User: The target is chromosome partitioning protein ParB from Alphaproteobacteria.

Target sequence: MARNEPVQIHEISVDEIYVPAPRRKTLKDAKVEELAEDILENGQLRPIQVRLGKDRYVLIEGYHRLQACMSLGEKIIEAYIVQAKKF

Starting nanobody, numbered sequentially along the chain: QVKLEESGGGLVQAGRSLRLSCAASEHFDEFYNMGWFRQAPGKERESVAVIDFIDSDPSYADSVKGRFTISRDNAKKTLYLQMNSLKPEDTAVYYCAARSILNLDEISWGQGTQVTVSS

All structures and outcomes here come from a structure prediction model, with no binding measurements behind them.

What happens on changing the binder's arginine 99 to glutamate in CDR3?

Expert: This is predicted to weaken binding greatly, so the starting design remains the incumbent. Arg99 lies against the target's Lys85 and Phe87. An acid might seem a better neighbour for lysine, yet the mutant has no reliable modelled pose. Arginine's packing may matter more than the repulsion between like charges.

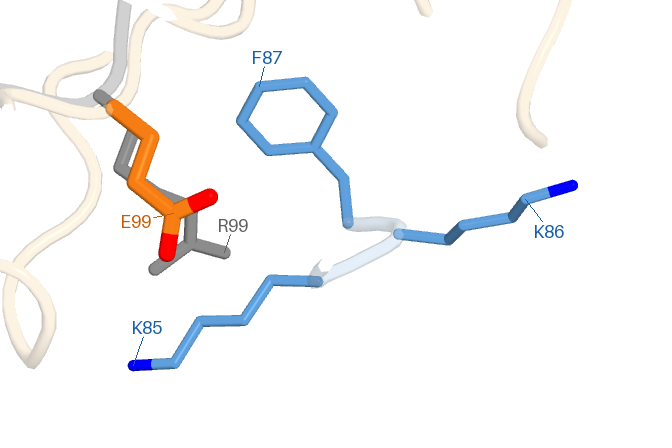
Arginine 99 to glutamate, with the old side chain in gray, the new in orange, and target Lys85, Lys86 and Phe87 in blue. The close-ups each come from a single predicted structure, whose polar contacts are dashed; the description keeps to bonds found in a majority of the models.

User: What about aspartate 55 to glycine in CDR2, with isoleucine 107 to valine in CDR3?

Expert: The pair ranks worse and cannot be placed with confidence. Asp55 forms a salt bridge with target Arg51, while Ile107 rests on target Phe87. Glycine removes the charge and valine trims the hydrophobic side chain, so either could be responsible.

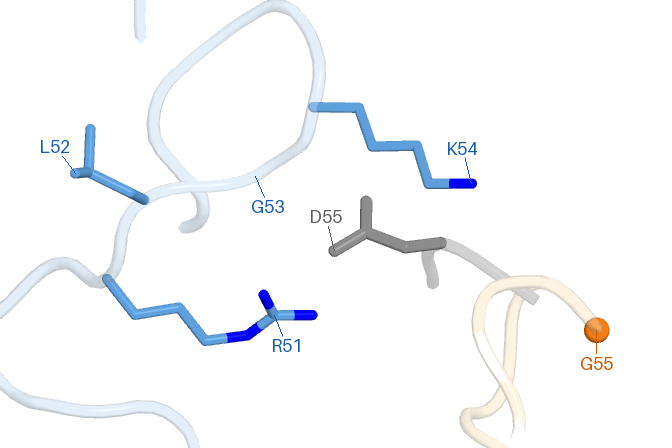
Aspartate 55 to glycine, overlaid on the incumbent's pose near target Arg51, Gly53 and Lys54.

User: How does aspartate 29 to leucine in CDR1 fare?

Expert: It is a predicted loss, with an uncertain pose. Asp29 only grazes target Pro22, so its contacts do not explain the result.

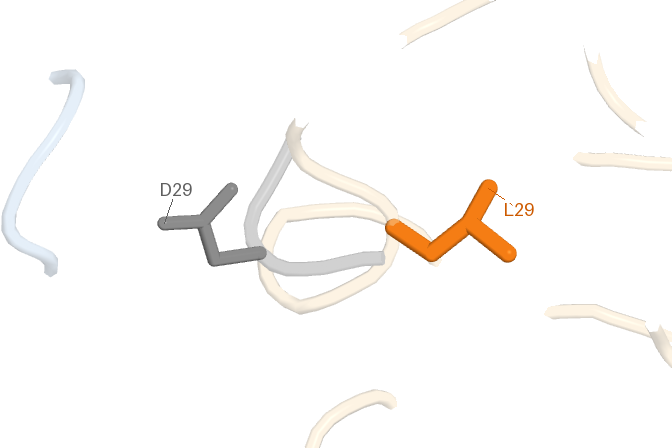
Aspartate 29 to leucine, overlaid on the incumbent's pose, with no target residue close enough to draw.

User: And tyrosine 32 to glutamine in CDR1, plus alanine 98 to leucine in CDR3?

Expert: This mutant is predicted to bind more weakly. Tyr32 packs against target Arg51 and Lys85, hydrogen bonding to the former and to the latter's backbone, while Ala98 just brushes target Phe87. No dependable pose emerges, perhaps because the ring is gone or because leucine needs more room.

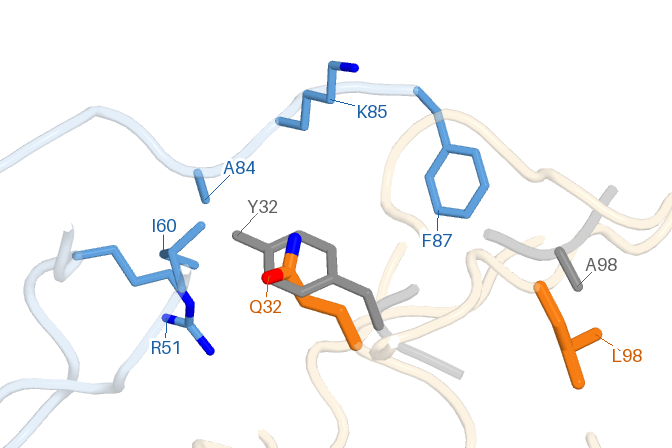
Tyrosine 32 to glutamine and alanine 98 to leucine, with target Arg51, Lys85 and Phe87.

User: What does tyrosine 32 to asparagine do alongside aspartate 55 to isoleucine?

Expert: Together they are expected to reduce affinity. Both original residues engage target Arg51. Asparagine lacks tyrosine's reach and isoleucine cannot form a salt bridge, which suggests poorer support for that arginine, though the new contacts are uncertain.

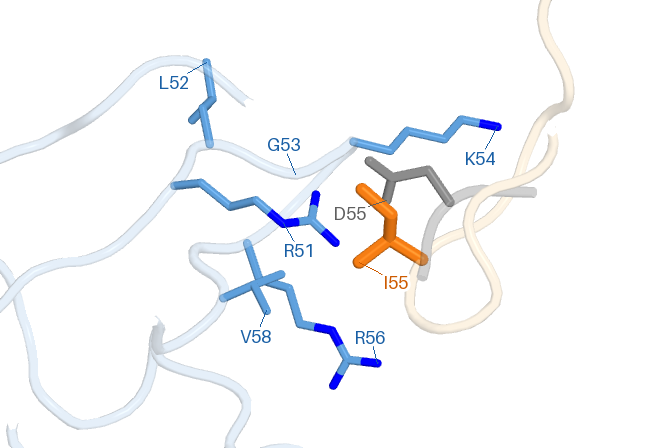
Aspartate 55 to isoleucine, near target Arg51, Lys54 and Arg56.

User: How about aspartate 55 to glutamate with aspartate 57 to tryptophan, both in CDR2?

Expert: This is a large predicted gain, and the mutant becomes the incumbent. The longer Glu55 makes its salt bridge with target Arg56 instead of Arg51, keeping a hydrogen bond to the backbone of target Lys54. Asp57 has no lasting contact, whereas Trp57 lies against the target's loop at Gly53 and Lys54. The backbone of binder Ile54 also gains a hydrogen bond to target Arg56. A broad ring plausibly suits the exposed glycine backbone and lysine's hydrocarbon stem, but neither replacement can be credited alone.

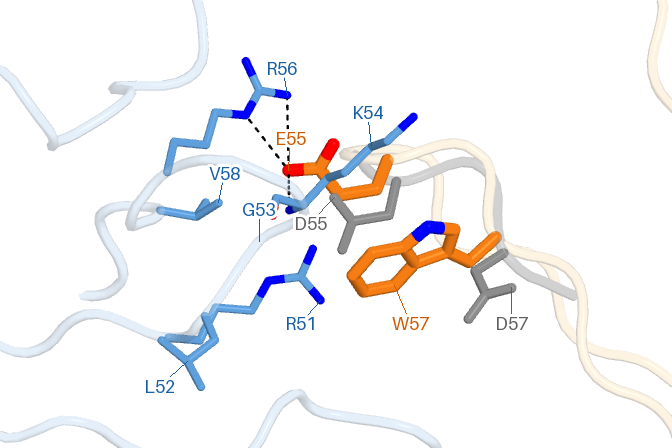
Aspartate 55 to glutamate and aspartate 57 to tryptophan, with target Arg51, Gly53, Lys54 and Arg56.

User: What follows from tyrosine 32 to aspartate, with isoleucine 101 to methionine in CDR3?

Expert: The mutant ranks far worse than the new incumbent. Asp32 forms a salt bridge with target Arg51 but gives up tyrosine's packing and its bond to the target's Lys85 backbone. Ile101 touches target Pro20 and Pro22, while Met101 keeps only Pro20. The new charge pair apparently cannot make up for these losses.

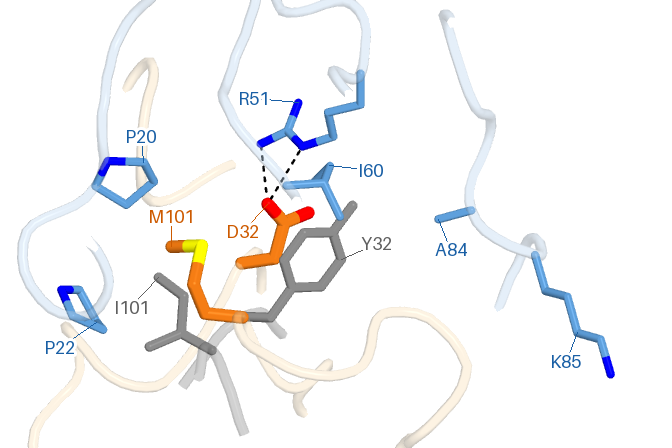
Tyrosine 32 to aspartate and isoleucine 101 to methionine, with target Pro20, Pro22, Arg51 and Lys85.

User: And tyrosine 32 to phenylalanine, with aspartate 105 to alanine in CDR3?

Expert: Binding is predicted to weaken sharply. Lacking the hydroxyl, Phe32 loses the hydrogen bonds to target Arg51 and Lys85 and settles against the target's hydrophobic Val58 and Ile60. Ala105 loses a faint contact with Lys85. Elsewhere, binder Ile54 reaches target Pro20 but loses its bond to Arg56, and binder Arg99 leaves Lys85. The hydroxyl may hold the ring in place, although this pair does not isolate it.

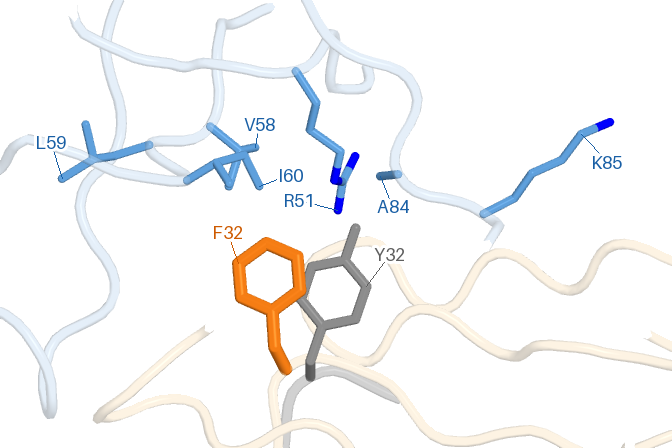
Tyrosine 32 to phenylalanine, among target Arg51, Val58, Ile60 and Lys85.

User: What about serine 100 to leucine in CDR3?

Expert: It is predicted to strengthen binding and joins the incumbent. Neither residue steadily touches the target. However, binder Leu102 gains contact with target Thr26 and binder Ile54 with target Pro20, while binder Arg99 comes off target Phe87. The benefit may be indirect, through the shape of the loop.

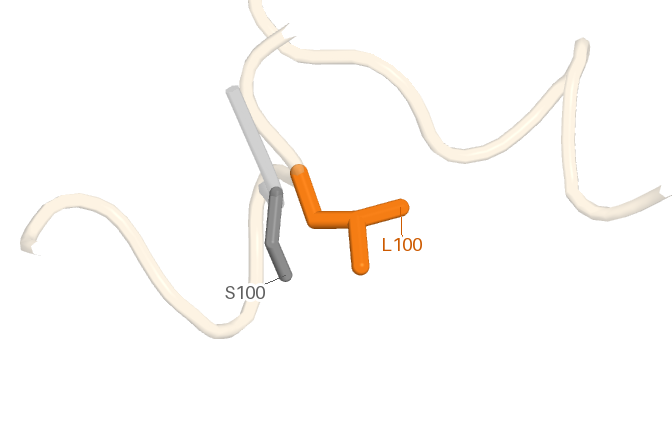
Serine 100 to leucine, with no target residue near enough to show.

User: How does aspartate 52 to glutamine in CDR2 compare?

Expert: It is expected to reduce affinity greatly. Asp52 forms a salt bridge with target Arg51, and with neutral glutamine the binder finds no convincing pose. As this is the only replacement, it suggests that a short acid here is important.

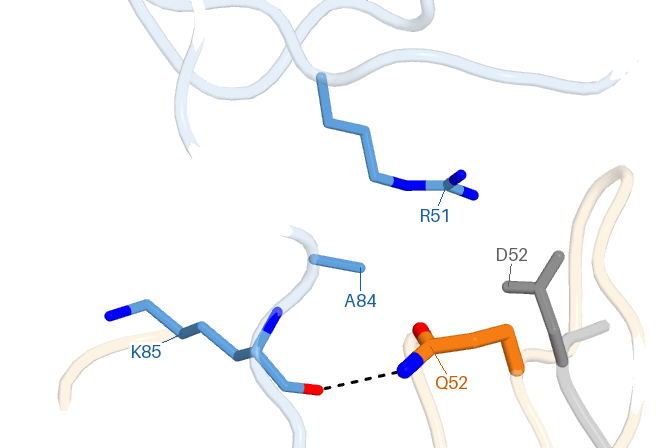
Aspartate 52 to glutamine, beside target Arg51, Ala84 and Lys85.

User: What of tyrosine 32 to serine, with isoleucine 54 to leucine in CDR2?

Expert: The predicted loss is large, and the placement is unreliable. Serine keeps a hydroxyl but probably cannot reach target Arg51 as Tyr32 does. Ile54 fits against target Tyr18, Pro20 and Val58, a patch that leucine's different branching might suit less well.

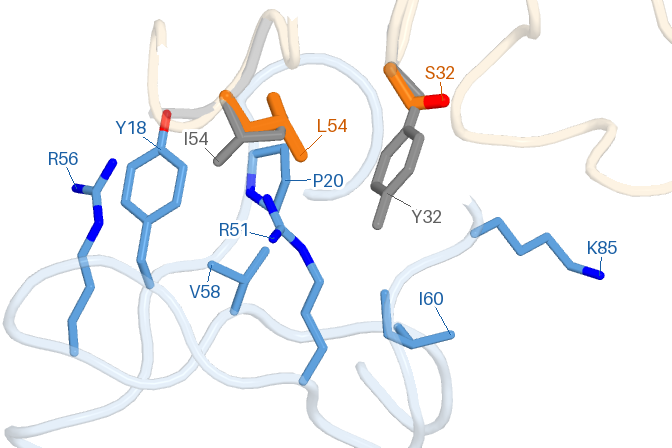
Tyrosine 32 to serine and isoleucine 54 to leucine, overlaid on the incumbent's pose near target Tyr18, Arg51 and Val58.

User: And phenylalanine 28 to leucine in CDR1, with phenylalanine 53 to leucine in CDR2?

Expert: This mutant is predicted to bind more tightly, and both replacements enter the incumbent. Neither position has a stable target contact before or after, and binder Ile54 loses its contact with target Pro20. The contacts leave this gain unexplained.

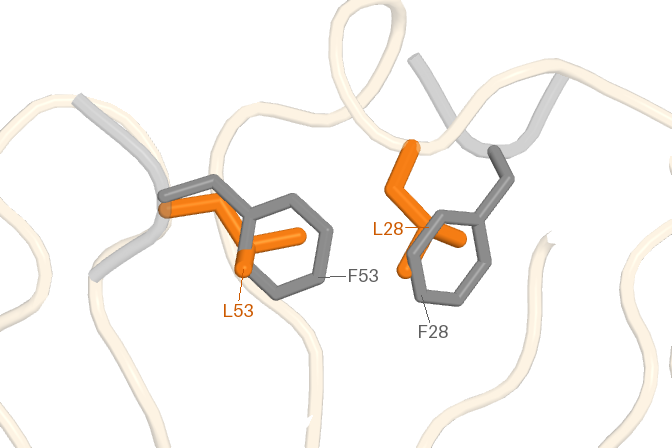
Phenylalanine 28 to leucine and phenylalanine 53 to leucine, with no target residue within drawing range.

User: What happens with asparagine 33 to tyrosine in CDR1 and arginine 99 to glutamine?

Expert: The combination ranks worse. Asn33 bonds to the target's Lys85 backbone and touches Phe87, whereas Tyr33 bonds to target Arg51 and spreads over Arg51, Ala84, Lys85 and Phe87. Gln99 keeps arginine's bond to the target's Lys86 backbone and adds one to that of Ala84. But binder Tyr32 loses its bonds to Arg51 and Lys85, shifting toward target Pro20, Leu59 and Ile60. That displacement may outweigh the added contacts.

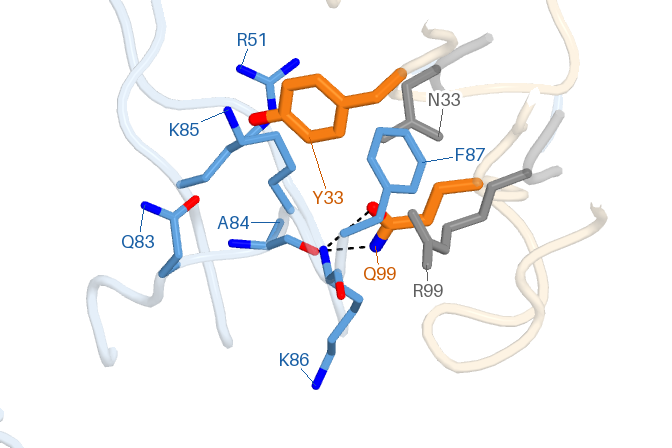
Asparagine 33 to tyrosine and arginine 99 to glutamine, with target Arg51 and Gln83 through Phe87.

User: What does glycine 35 to serine in CDR1 do?

Expert: Predicted binding is essentially unchanged, so the incumbent keeps glycine. Gly35 hardly reaches target Phe87, and Ser35 packs against it. There seems to be room for a small side chain, but little reward for it.

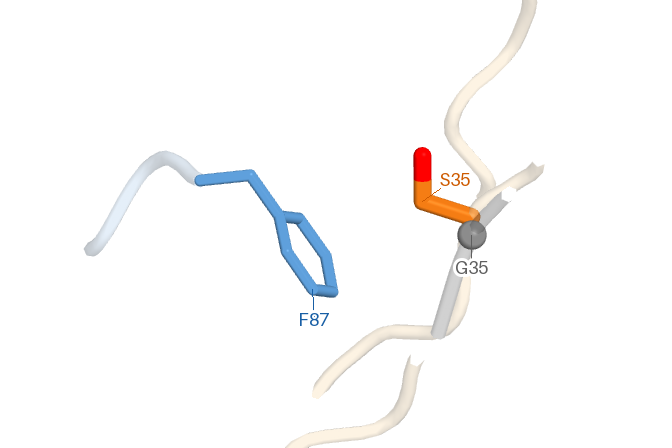
Glycine 35 to serine, next to target Phe87.

User: How about tyrosine 32 to arginine with isoleucine 54 to methionine?

Expert: They rank far worse, with no trustworthy pose. Arginine would bring a positive charge to where Tyr32 meets target Arg51 and Lys85, probably causing repulsion. Flexible methionine may also fit target Tyr18 and Val58 less snugly than Ile54.

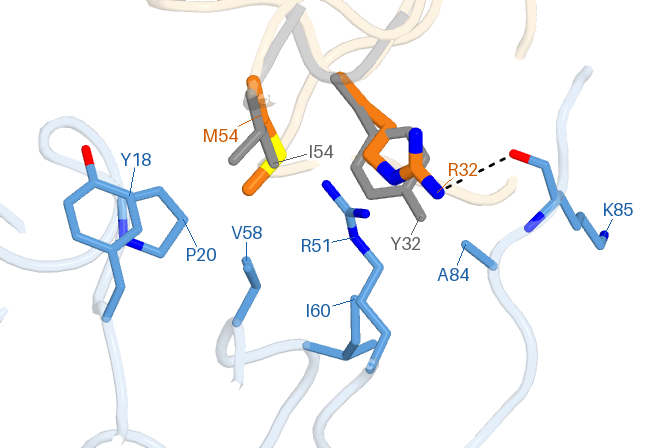
Tyrosine 32 to arginine and isoleucine 54 to methionine, with target Tyr18, Arg51, Val58 and Lys85.

User: And asparagine 33 to tyrosine, with leucine 102 to glutamine in CDR3?

Expert: The mutant is predicted to bind much more weakly. Tyr33 covers target Ala84 through Phe87 but lacks asparagine's bond to the Lys85 backbone. Binder Tyr32 again loses its usual hydrogen bonds, suggesting that its bulky new neighbour displaces it. Leu102 lies along the target's helix at Pro22, Arg23 and Thr26, whereas polar Gln102 keeps only Pro22, bonding to its backbone. Both changes could contribute.

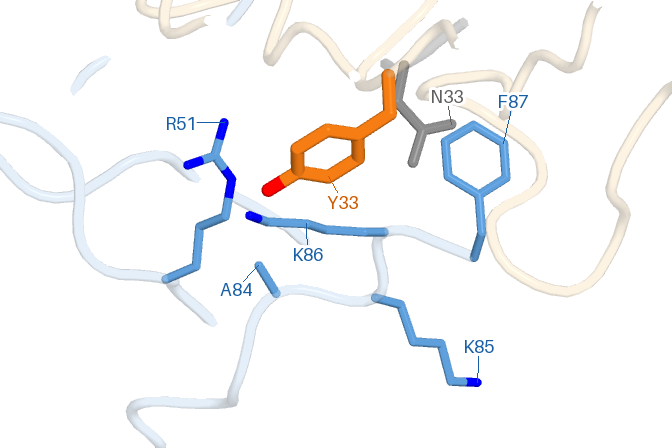
Asparagine 33 to tyrosine, with target Arg51 and Ala84 through Phe87.

User: What is the effect of isoleucine 107 to tyrosine?

Expert: It is expected to reduce affinity. Tyr107 touches target Phe87, as isoleucine does, and adds a hydrogen bond to the target's Lys86 backbone. These contacts do not account for the loss, though the larger ring may fit less comfortably.

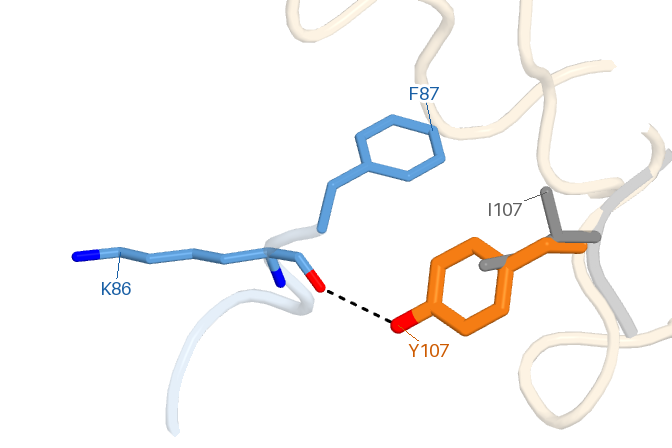
Isoleucine 107 to tyrosine, beside target Lys86 and Phe87.

User: What about tryptophan 57 to tyrosine?

Expert: It ranks about the same, and the incumbent retains tryptophan. Trp57 rests on target Gly53 and Lys54, while Tyr57 makes no persistent contact. That packing therefore seems dispensable, and the earlier gain may owe more to Glu55 or to removing Asp57.

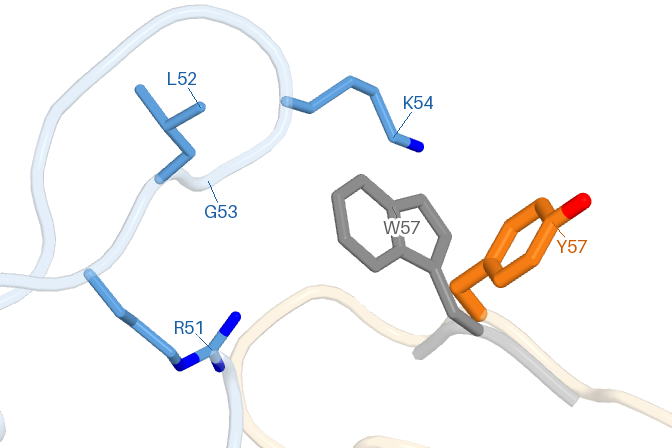
Tryptophan 57 to tyrosine, near target Gly53 and Lys54.

User: Which design comes out best overall?

Expert: It is the incumbent, which ranks far better than the start and has a confidently predicted interface. It carries phenylalanine 28 to leucine, phenylalanine 53 to leucine, aspartate 55 to glutamate, aspartate 57 to tryptophan and serine 100 to leucine.

Final sequence: QVKLEESGGGLVQAGRSLRLSCAASEHLDEFYNMGWFRQAPGKERESVAVIDLIESWPSYADSVKGRFTISRDNAKKTLYLQMNSLKPEDTAVYYCAARLILNLDEISWGQGTQVTVSS

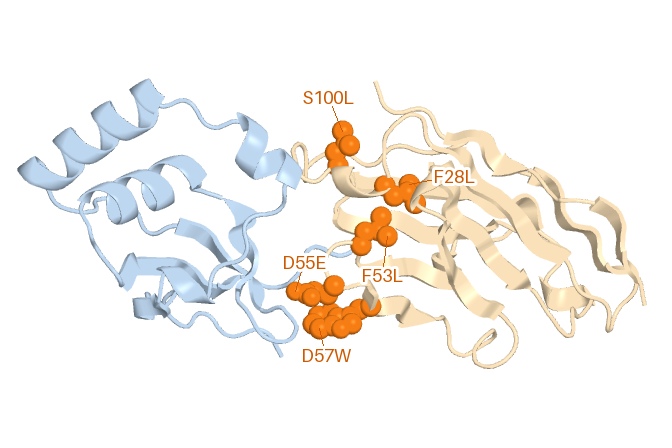
The whole final complex, with the target in pale blue, the binder in pale orange and the side chains that differ from the start as orange spheres.

User: What does this target want from a binder?

Expert: The predictions favor acids facing the target's arginines, with binder Asp52 at Arg51 and Glu55 at Arg56. They favor tyrosine at binder position 32, whose ring and hydroxyl link target Arg51 and Lys85, beside a compact Asn33. Every mutant lacking Tyr32 ranks worse, though each also carries another replacement. Binder Arg99 is preferred against target Lys85 despite their like charges.

Hydrophobic side chains carry much of the remaining modelled interface. Binder Phe37, Val50, Ala97 and Ile107 surround target Phe87, binder Ile54 meets target Tyr18 and Val58, and binder Ile101 and Leu102 cover the target's stretch from Pro20 to Thr26. Away from direct contact, leucine is favored at binder position 100 and jointly at 28 and 53.

The predictions argue against neutralizing binder position 52, reversing the charge at 99, enlarging 107 and probably crowding Tyr32 from position 33. An extra hydrogen bond or contact is not enough for a predicted gain, particularly when it comes at the expense of existing ones.